Engineer: The target is the mRNA interferase YafQ from Carnobacterium: MLKLRKTSLFKKQYKKMISSGRYKEENFVEILKKLVNQEPLDEKHNDHSLVGQKRPVRELHINPDWLLIYLIDDKQLILTVVQTGTHSDLFGHKQQF

The starting antibody Fv, with heavy (HC) and light (LC) chains each numbered sequentially, is: VH: EVQLQQSGAELVRPGASVKLSCTASGFRGTRDRDHWVKQRPEQGLEWIGRISSYRGRTRYAPKFQDKATITADTSSNTAYLQLSSLTSEDTAVYYCTRLQKSSDGVYTYWGQGTTLTVSS VL: DIQMTQTTSSLSASLGDRVTISCRASQDIFGDVNWYQQKPDGTVKLLIYYKRRFPSGVPSRFSGSGSGTDYSLTISNLEQEDIATYFCQQGFIVPLTFGGGTKLEIK

The two are predicted to dock like this:
Amino acid sequence: MLKLRKTSLFKKQYKKMISSGRYKEENFVEILKKLVNQEPLDEKHNDHSLVGQKRPVRELHINPDWLLIYLIDDKQLILTVVQTGTHSDLFGHKQQF
Amino acid sequence: EVQLQQSGAELVRPGASVKLSCTASGFRGTRDRDHWVKQRPEQGLEWIGRISSYRGRTRYAPKFQDKATITADTSSNTAYLQLSSLTSEDTAVYYCTRLQKSSDGVYTYWGQGTTLTVSS
Amino acid sequence: DIQMTQTTSSLSASLGDRVTISCRASQDIFGDVNWYQQKPDGTVKLLIYYKRRFPSGVPSRFSGSGSGTDYSLTISNLEQEDIATYFCQQGFIVPLTFGGGTKLEIK
């Protein structure tokens, strides 16, 4: 099982997403549960690697308009949730994750 | 009537193997997961593992990884728990549980339990 | 492994009372807690799956609450049929783990 870590930026972005009232915390928890238990995600979540990044970060869709950027260190068994937001929030400016 | 019917009590010798069964009847809708749980008075409830309807995938608690094998037969609506190399520590009541999705909700049902006694 | 702790092993109350049974996880389980009722004859049923869709035909006098590491089951208007042992169980990280149980008795 993976040990969960959250970045400070993720915490701020997550609070913003939940406070909007459009996004349900339950949907994030279901994804988180599968990631920490190293279980397969449903294909609808479109989990994939991001190209052109300094770290091997991955992106998935919690919902169609709610993205999660995360990183797994397989040797230390650490799951880091790096950022979250809409596509515009995360890719509206060039950013390294 | 919806029920999980477990096989009868077992008295076995150390070193043997046993296969416990759990047959579902009266269920409608889609099966999701079957679980097995061990209960001893001093150790409480212990999760052994589960078998999922998704490709028959199994998951075990590390403690039971070399002790237990969970299988299912969808044609007979039966789940199985096989326990190997039995010792006195395996003496317990064993429960099966099933998560069942139906048109009026999601339900978790428990079988009546099977008493296993491992004795010389 | 996540340890689930029910510090109250036995609880005595009167018919019609409101009782609350507590459960603490050794780490955040994100609301993924289930509550089970085990009757004296050994029969077990699910009462509550916290942050899940609906009660599975469970009387409305049962409710669950909590977040993070601290969770509780509340039984309002206690009835004779509620004599049982109540277990919490976390479903967040395998292996799934249970609390030690709280035995509820009617005075």

Analyst: Every structure and outcome here is a computed prediction, with no lab measurement behind it.

Engineer: What does LC I93L, in CDR-L3, do?

Analyst: Predicted affinity increases sharply, and this design becomes the incumbent. Isoleucine rests against target Met1, while leucine also reaches target Val36. The two are equally large, so branching farther from the backbone probably fits this hydrophobic patch better.

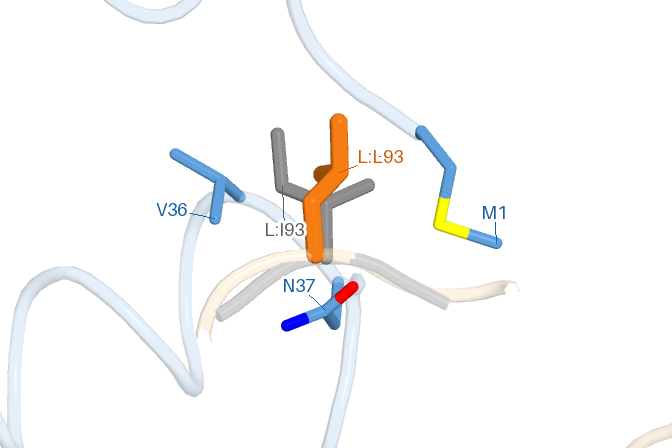
LC I93L, with the old side chain gray, the new one orange, and target Met1, Val36 and Asn37 blue. The close-ups each come from a single predicted structure, whose polar contacts are dashed; some don't hold up in repeat predictions, and the text doesn't count them.

Engineer: And LC L93T at the same position?

Analyst: The modelled interaction gets much weaker, so leucine stays. Threonine keeps target Val36 but loses Met1, and seems too short and polar to span both.

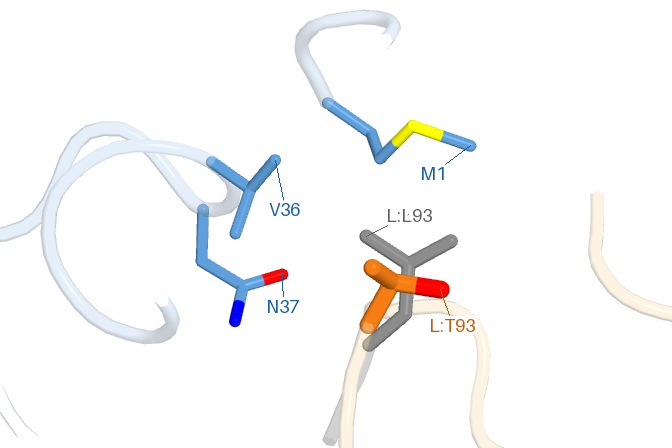
LC L93T beside target Met1, Val36 and Asn37.

Engineer: What about LC Y50D/F92Q?

Analyst: Predicted affinity is far lower. In the incumbent, LC Tyr50 lies against target Glu26 and Val29, and LC Phe92 covers target Leu32, Lys33 and Val36. The variant cannot be placed reliably, but an acid near Glu26 and the loss of aromatic packing could both hurt.

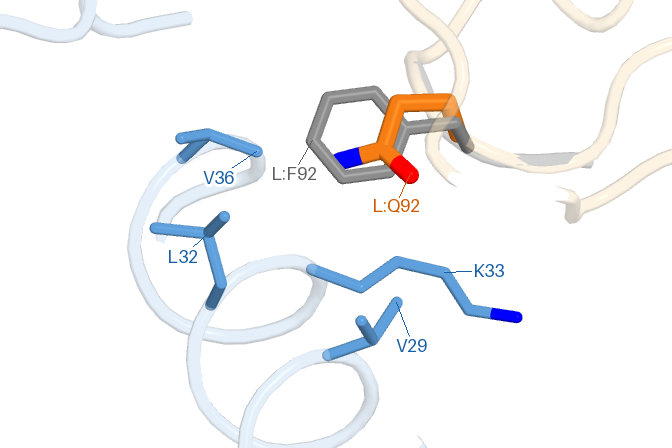
LC F92Q, overlaid on the incumbent's pose, with target Val29, Leu32, Lys33 and Val36.

Engineer: How does HC R50P/R59L with LC F92Y fare?

Analyst: It is predicted to bind far more weakly, with no dependable binding arrangement. Both CDR-H2 arginines form salt bridges with target Glu39, which proline and leucine cannot do. That is a plausible cause, though the tyrosine's effect cannot be separated out.

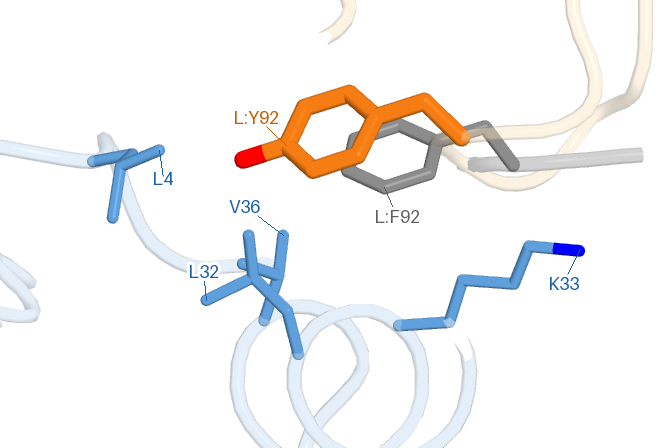
LC F92Y near target Leu4, Leu32, Lys33 and Val36.

Engineer: What happens with LC D32W, in CDR-L1?

Analyst: It is expected to reduce affinity. Tryptophan lies against target Val29 and Lys33, and LC Gly91 gains a backbone hydrogen bond to that lysine, but the aspartate's salt bridge to it disappears. The charge pair apparently outweighs the added contacts.

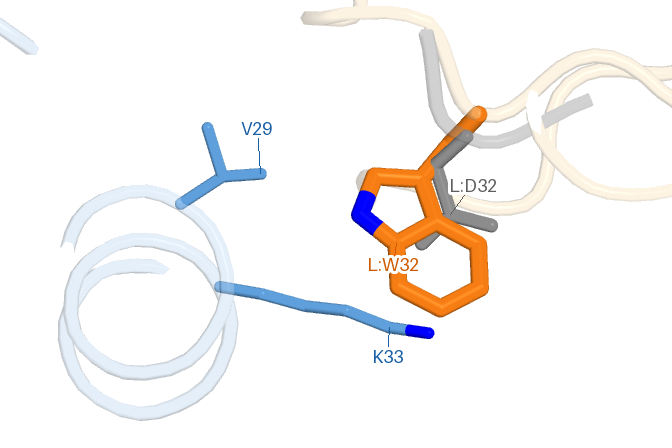
LC D32W with target Val29 and Lys33.

Engineer: And LC F92N alone?

Analyst: Predicted affinity decreases steeply, and the binder's placement becomes uncertain. This isolates LC Phe92, whose ring sits on the target helix at Leu32, Lys33 and Val36. Asparagine could in principle keep the backbone hydrogen bond to target Asn37, so lost hydrophobic packing is the likelier cause.

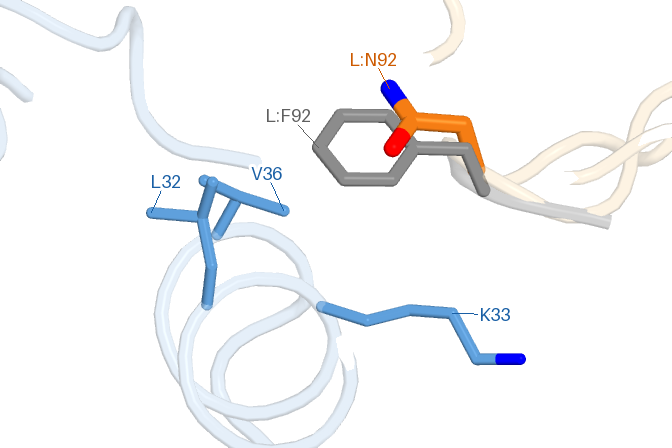
LC F92N, superimposed on the incumbent's pose, with target Leu32, Lys33 and Val36.

Engineer: What comes of HC R59N with LC D32E?

Analyst: The modelled interaction gets far weaker. LC Glu32 keeps the salt bridge to target Lys33 and adds contact with Val29. HC Asn59, however, gives up the arginine's hold on the target: packing with Met1, a hydrogen bond to Asn37's backbone and the Glu39 salt bridge. That suggests the HC mutation is responsible, without proving it.

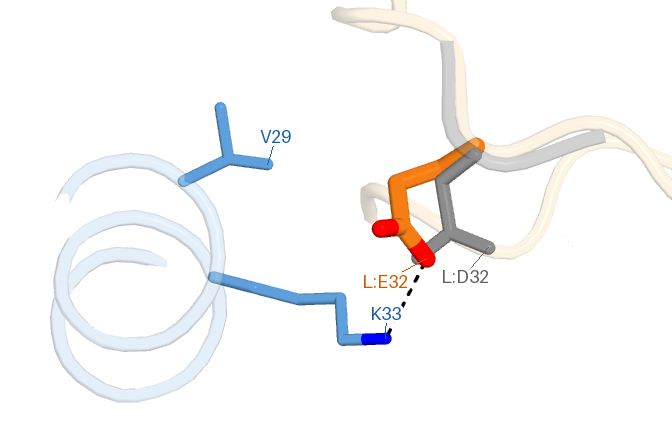
LC D32E next to target Val29 and Lys33.

Engineer: How about LC G91D/V94Q?

Analyst: Predicted affinity is about the same, so the incumbent stands. LC Asp91 forms a salt bridge with target Lys33, which glycine only grazes. LC Gln94 hydrogen-bonds to target Glu39 but drops valine's contact with Met1, and HC Arg59 loses its bridge to Glu39. Gains and losses may cancel.

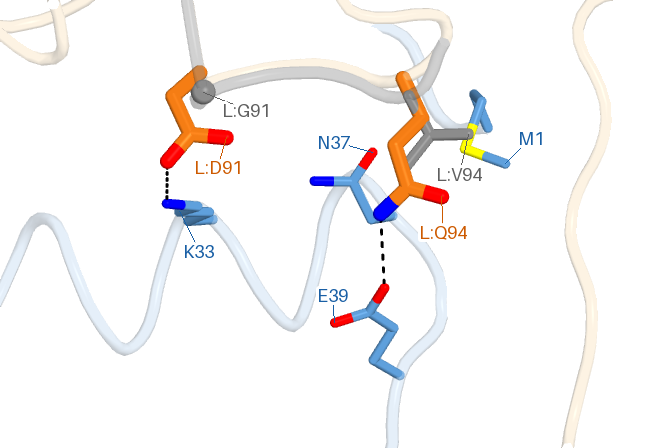
LC G91D/V94Q with target Met1, Lys33, Asn37 and Glu39.

Engineer: What does LC F30L/R53E/V94P give?

Analyst: Much lower predicted affinity, and no trustworthy pose. LC Phe30 normally nestles against target Leu4, Val29 and Leu32, LC Arg53 pairs with target Glu26, and LC Val94's backbone hydrogen-bonds to target Asn37. Reduced packing, charge repulsion and proline's constrained backbone could each contribute.

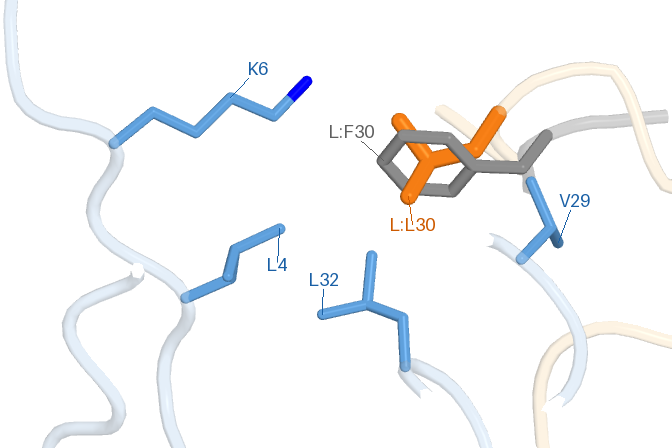
LC F30L among target Leu4, Lys6, Val29 and Leu32.

Engineer: And LC G31K/V94F?

Analyst: This design is predicted to bind more tightly, and both mutations join LC Leu93 in the incumbent. LC Phe94 retains valine's contacts with target Met1 and Asn37 and extends to Glu39. LC Lys31 just brushes target Glu25, where glycine has no stable contact. Broader packing or positive charge near an acid may help, but neither is isolated.

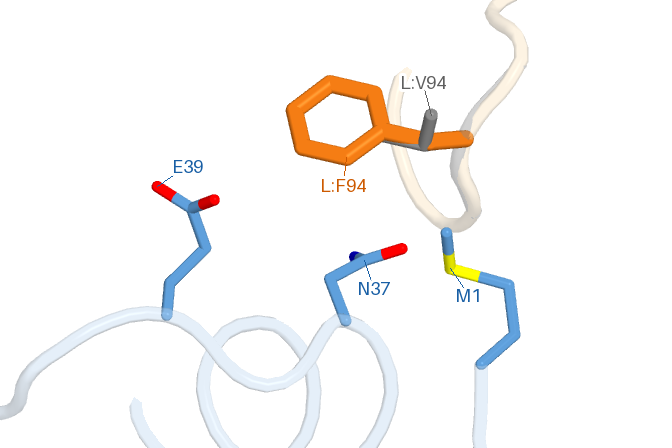
LC V94F beside target Met1, Asn37 and Glu39.

Engineer: What does LC L93I do in this background?

Analyst: Predicted affinity decreases, so leucine is kept. Its packing against target Met1 and Val36 gives way to glancing contacts with Leu2, Val36 and Asn37, again suggesting that shape matters here.

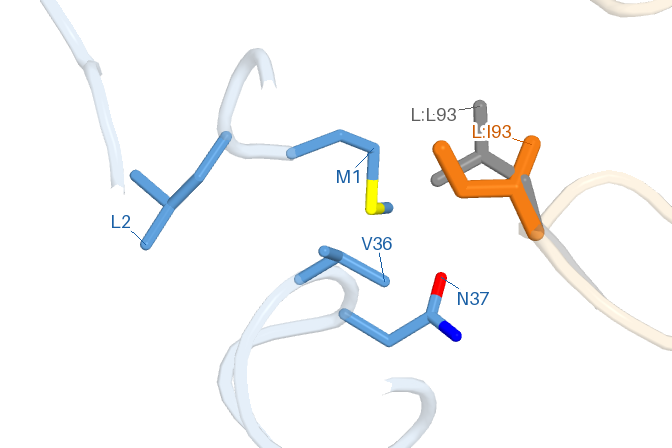
LC L93I with target Met1, Leu2, Val36 and Asn37.

Engineer: What about HC S103R, in CDR-H3?

Analyst: The modelled interaction is essentially unchanged, and serine stays. Neither residue engages the target consistently, so the added charge presumably finds no partner.

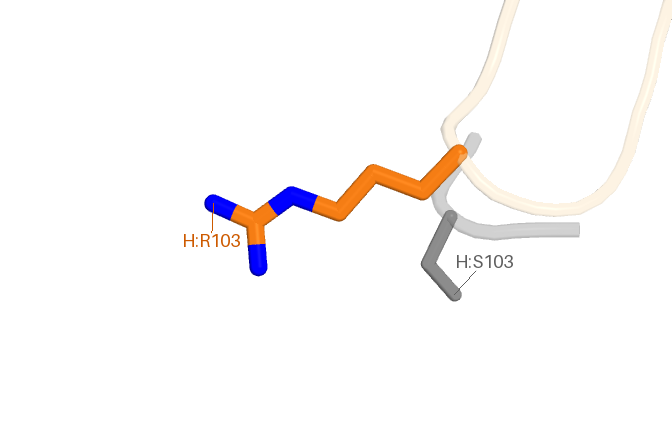
HC S103R, with no target residue close enough to draw.

Engineer: How does HC R57H with LC F30N/F94M turn out?

Analyst: Predicted affinity is lower. LC Asn30 keeps target Val29 and hydrogen-bonds to Lys6, but loses Leu4 and Leu32. LC Met94 holds target Asn37 but loses Met1 and Glu39, while HC His57 drops a faint contact with target Pro40. A new salt bridge from LC Lys31 to target Glu25 seems insufficient to offset the lost packing.

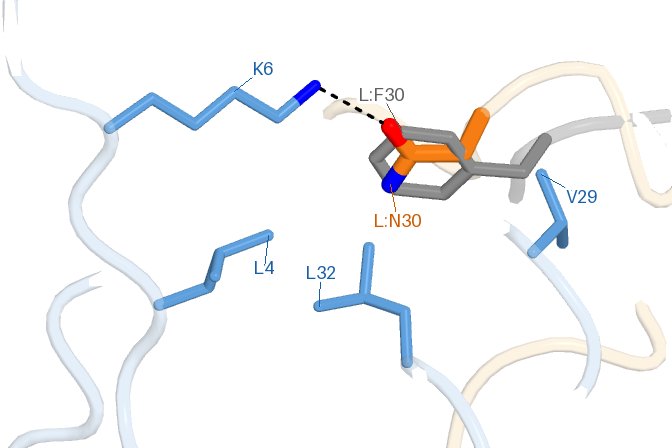
LC F30N near target Leu4, Lys6, Val29 and Leu32.

Engineer: And LC R53K, in CDR-L2?

Analyst: Predicted affinity holds roughly steady, and arginine remains. LC Lys53 loses the salt bridge to target Glu26, while LC Lys31 gains one to target Glu25, perhaps compensating.

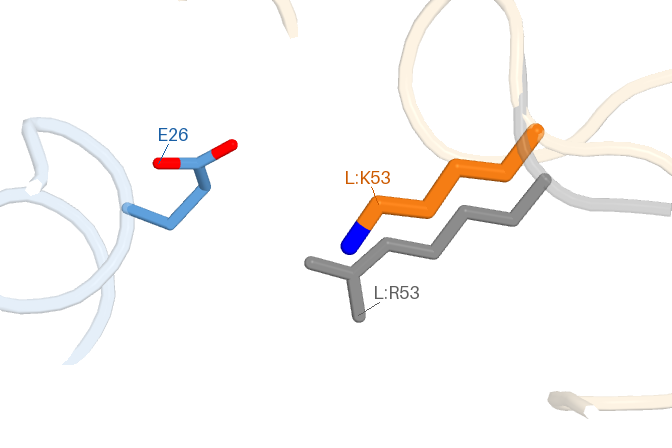
LC R53K with target Glu26.

Engineer: What follows from HC R59H with LC D32E/F94G?

Analyst: It is expected to reduce affinity greatly, and its contacts are too uncertain to read. Histidine, shorter and mostly neutral, probably cannot replace HC Arg59 at target Asn37 and Glu39, and glycine removes the LC Phe94 ring from the same spot. LC Glu32's share is unknown.

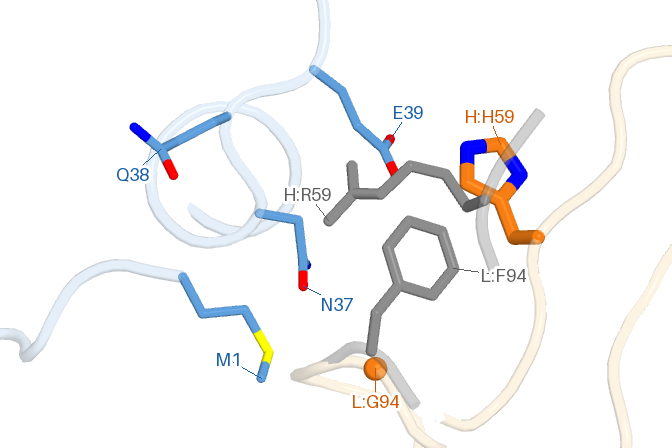
LC F94G and HC R59H with target Met1, Asn37, Gln38 and Glu39.

Engineer: What about HC R33S/K101E/D104G?

Analyst: The modelled interaction gets stronger, making this the incumbent. HC Arg33 only skims target Glu39, and none of the new residues makes a lasting contact, so direct contacts do not explain the gain. Elsewhere, HC Tyr54 now meets target Pro40, LC Tyr50 hydrogen-bonds to target Glu30, and LC Lys51 rests against target Glu26. The loops may settle differently.

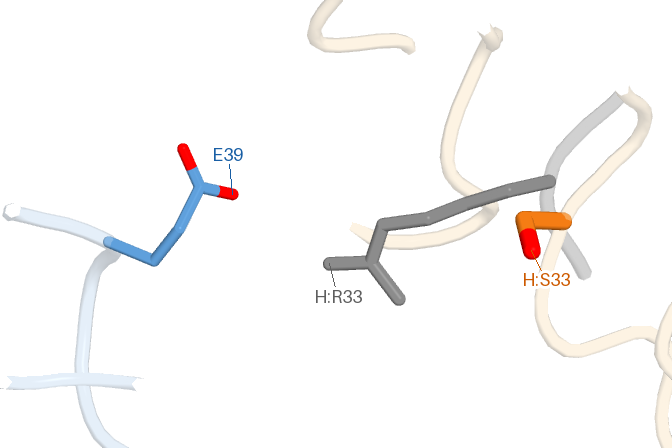
HC R33S near target Glu39.

Engineer: Which design is best overall?

Analyst: That one, combining LC G31K/I93L/V94F with HC R33S/K101E/D104G. Its modelled interface is confident, and its predicted affinity is far higher than the starting design's: VH: EVQLQQSGAELVRPGASVKLSCTASGFRGTRDSDHWVKQRPEQGLEWIGRISSYRGRTRYAPKFQDKATITADTSSNTAYLQLSSLTSEDTAVYYCTRLQESSGGVYTYWGQGTTLTVSS VL: DIQMTQTTSSLSASLGDRVTISCRASQDIFKDVNWYQQKPDGTVKLLIYYKRRFPSGVPSRFSGSGSGTDYSLTISNLEQEDIATYFCQQGFLFPLTFGGGTKLEIK

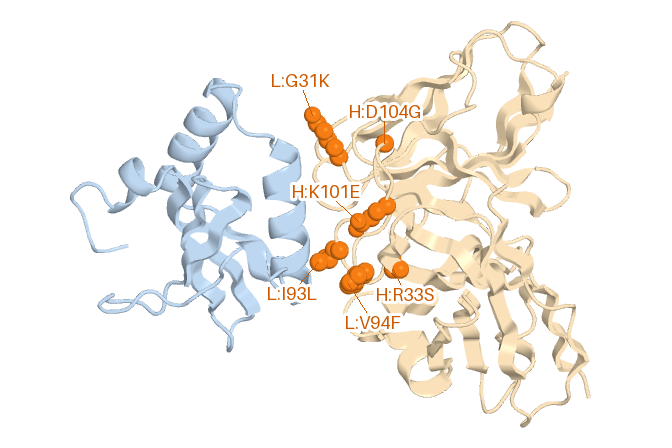
The whole final complex, with the target pale blue, the binder pale orange, and side chains that differ from the start as orange spheres.

Engineer: What does this target want from a binder?

Analyst: The predictions favor a hydrophobic center supplied by the light chain. LC Phe92 covers target Leu32, Lys33 and Val36, and LC Leu93 spans target Met1 and Val36 better than isoleucine or threonine. Phenylalanines also appear useful at LC 30 and 94, though that evidence comes from combined mutations. The backbone at LC 92 and 94 hydrogen-bonds to target Asn37.

Around that center, they favor complementary charges: LC Asp32 for target Lys33, HC Arg50, Arg57 and Arg59 for target Glu39, and basic LC residues near target Glu25 and Glu26. They argue against replacing the central hydrophobic residues with small polar ones, trading LC Asp32's charge for bulk, or stripping the CDR-H2 arginines away from target Glu39.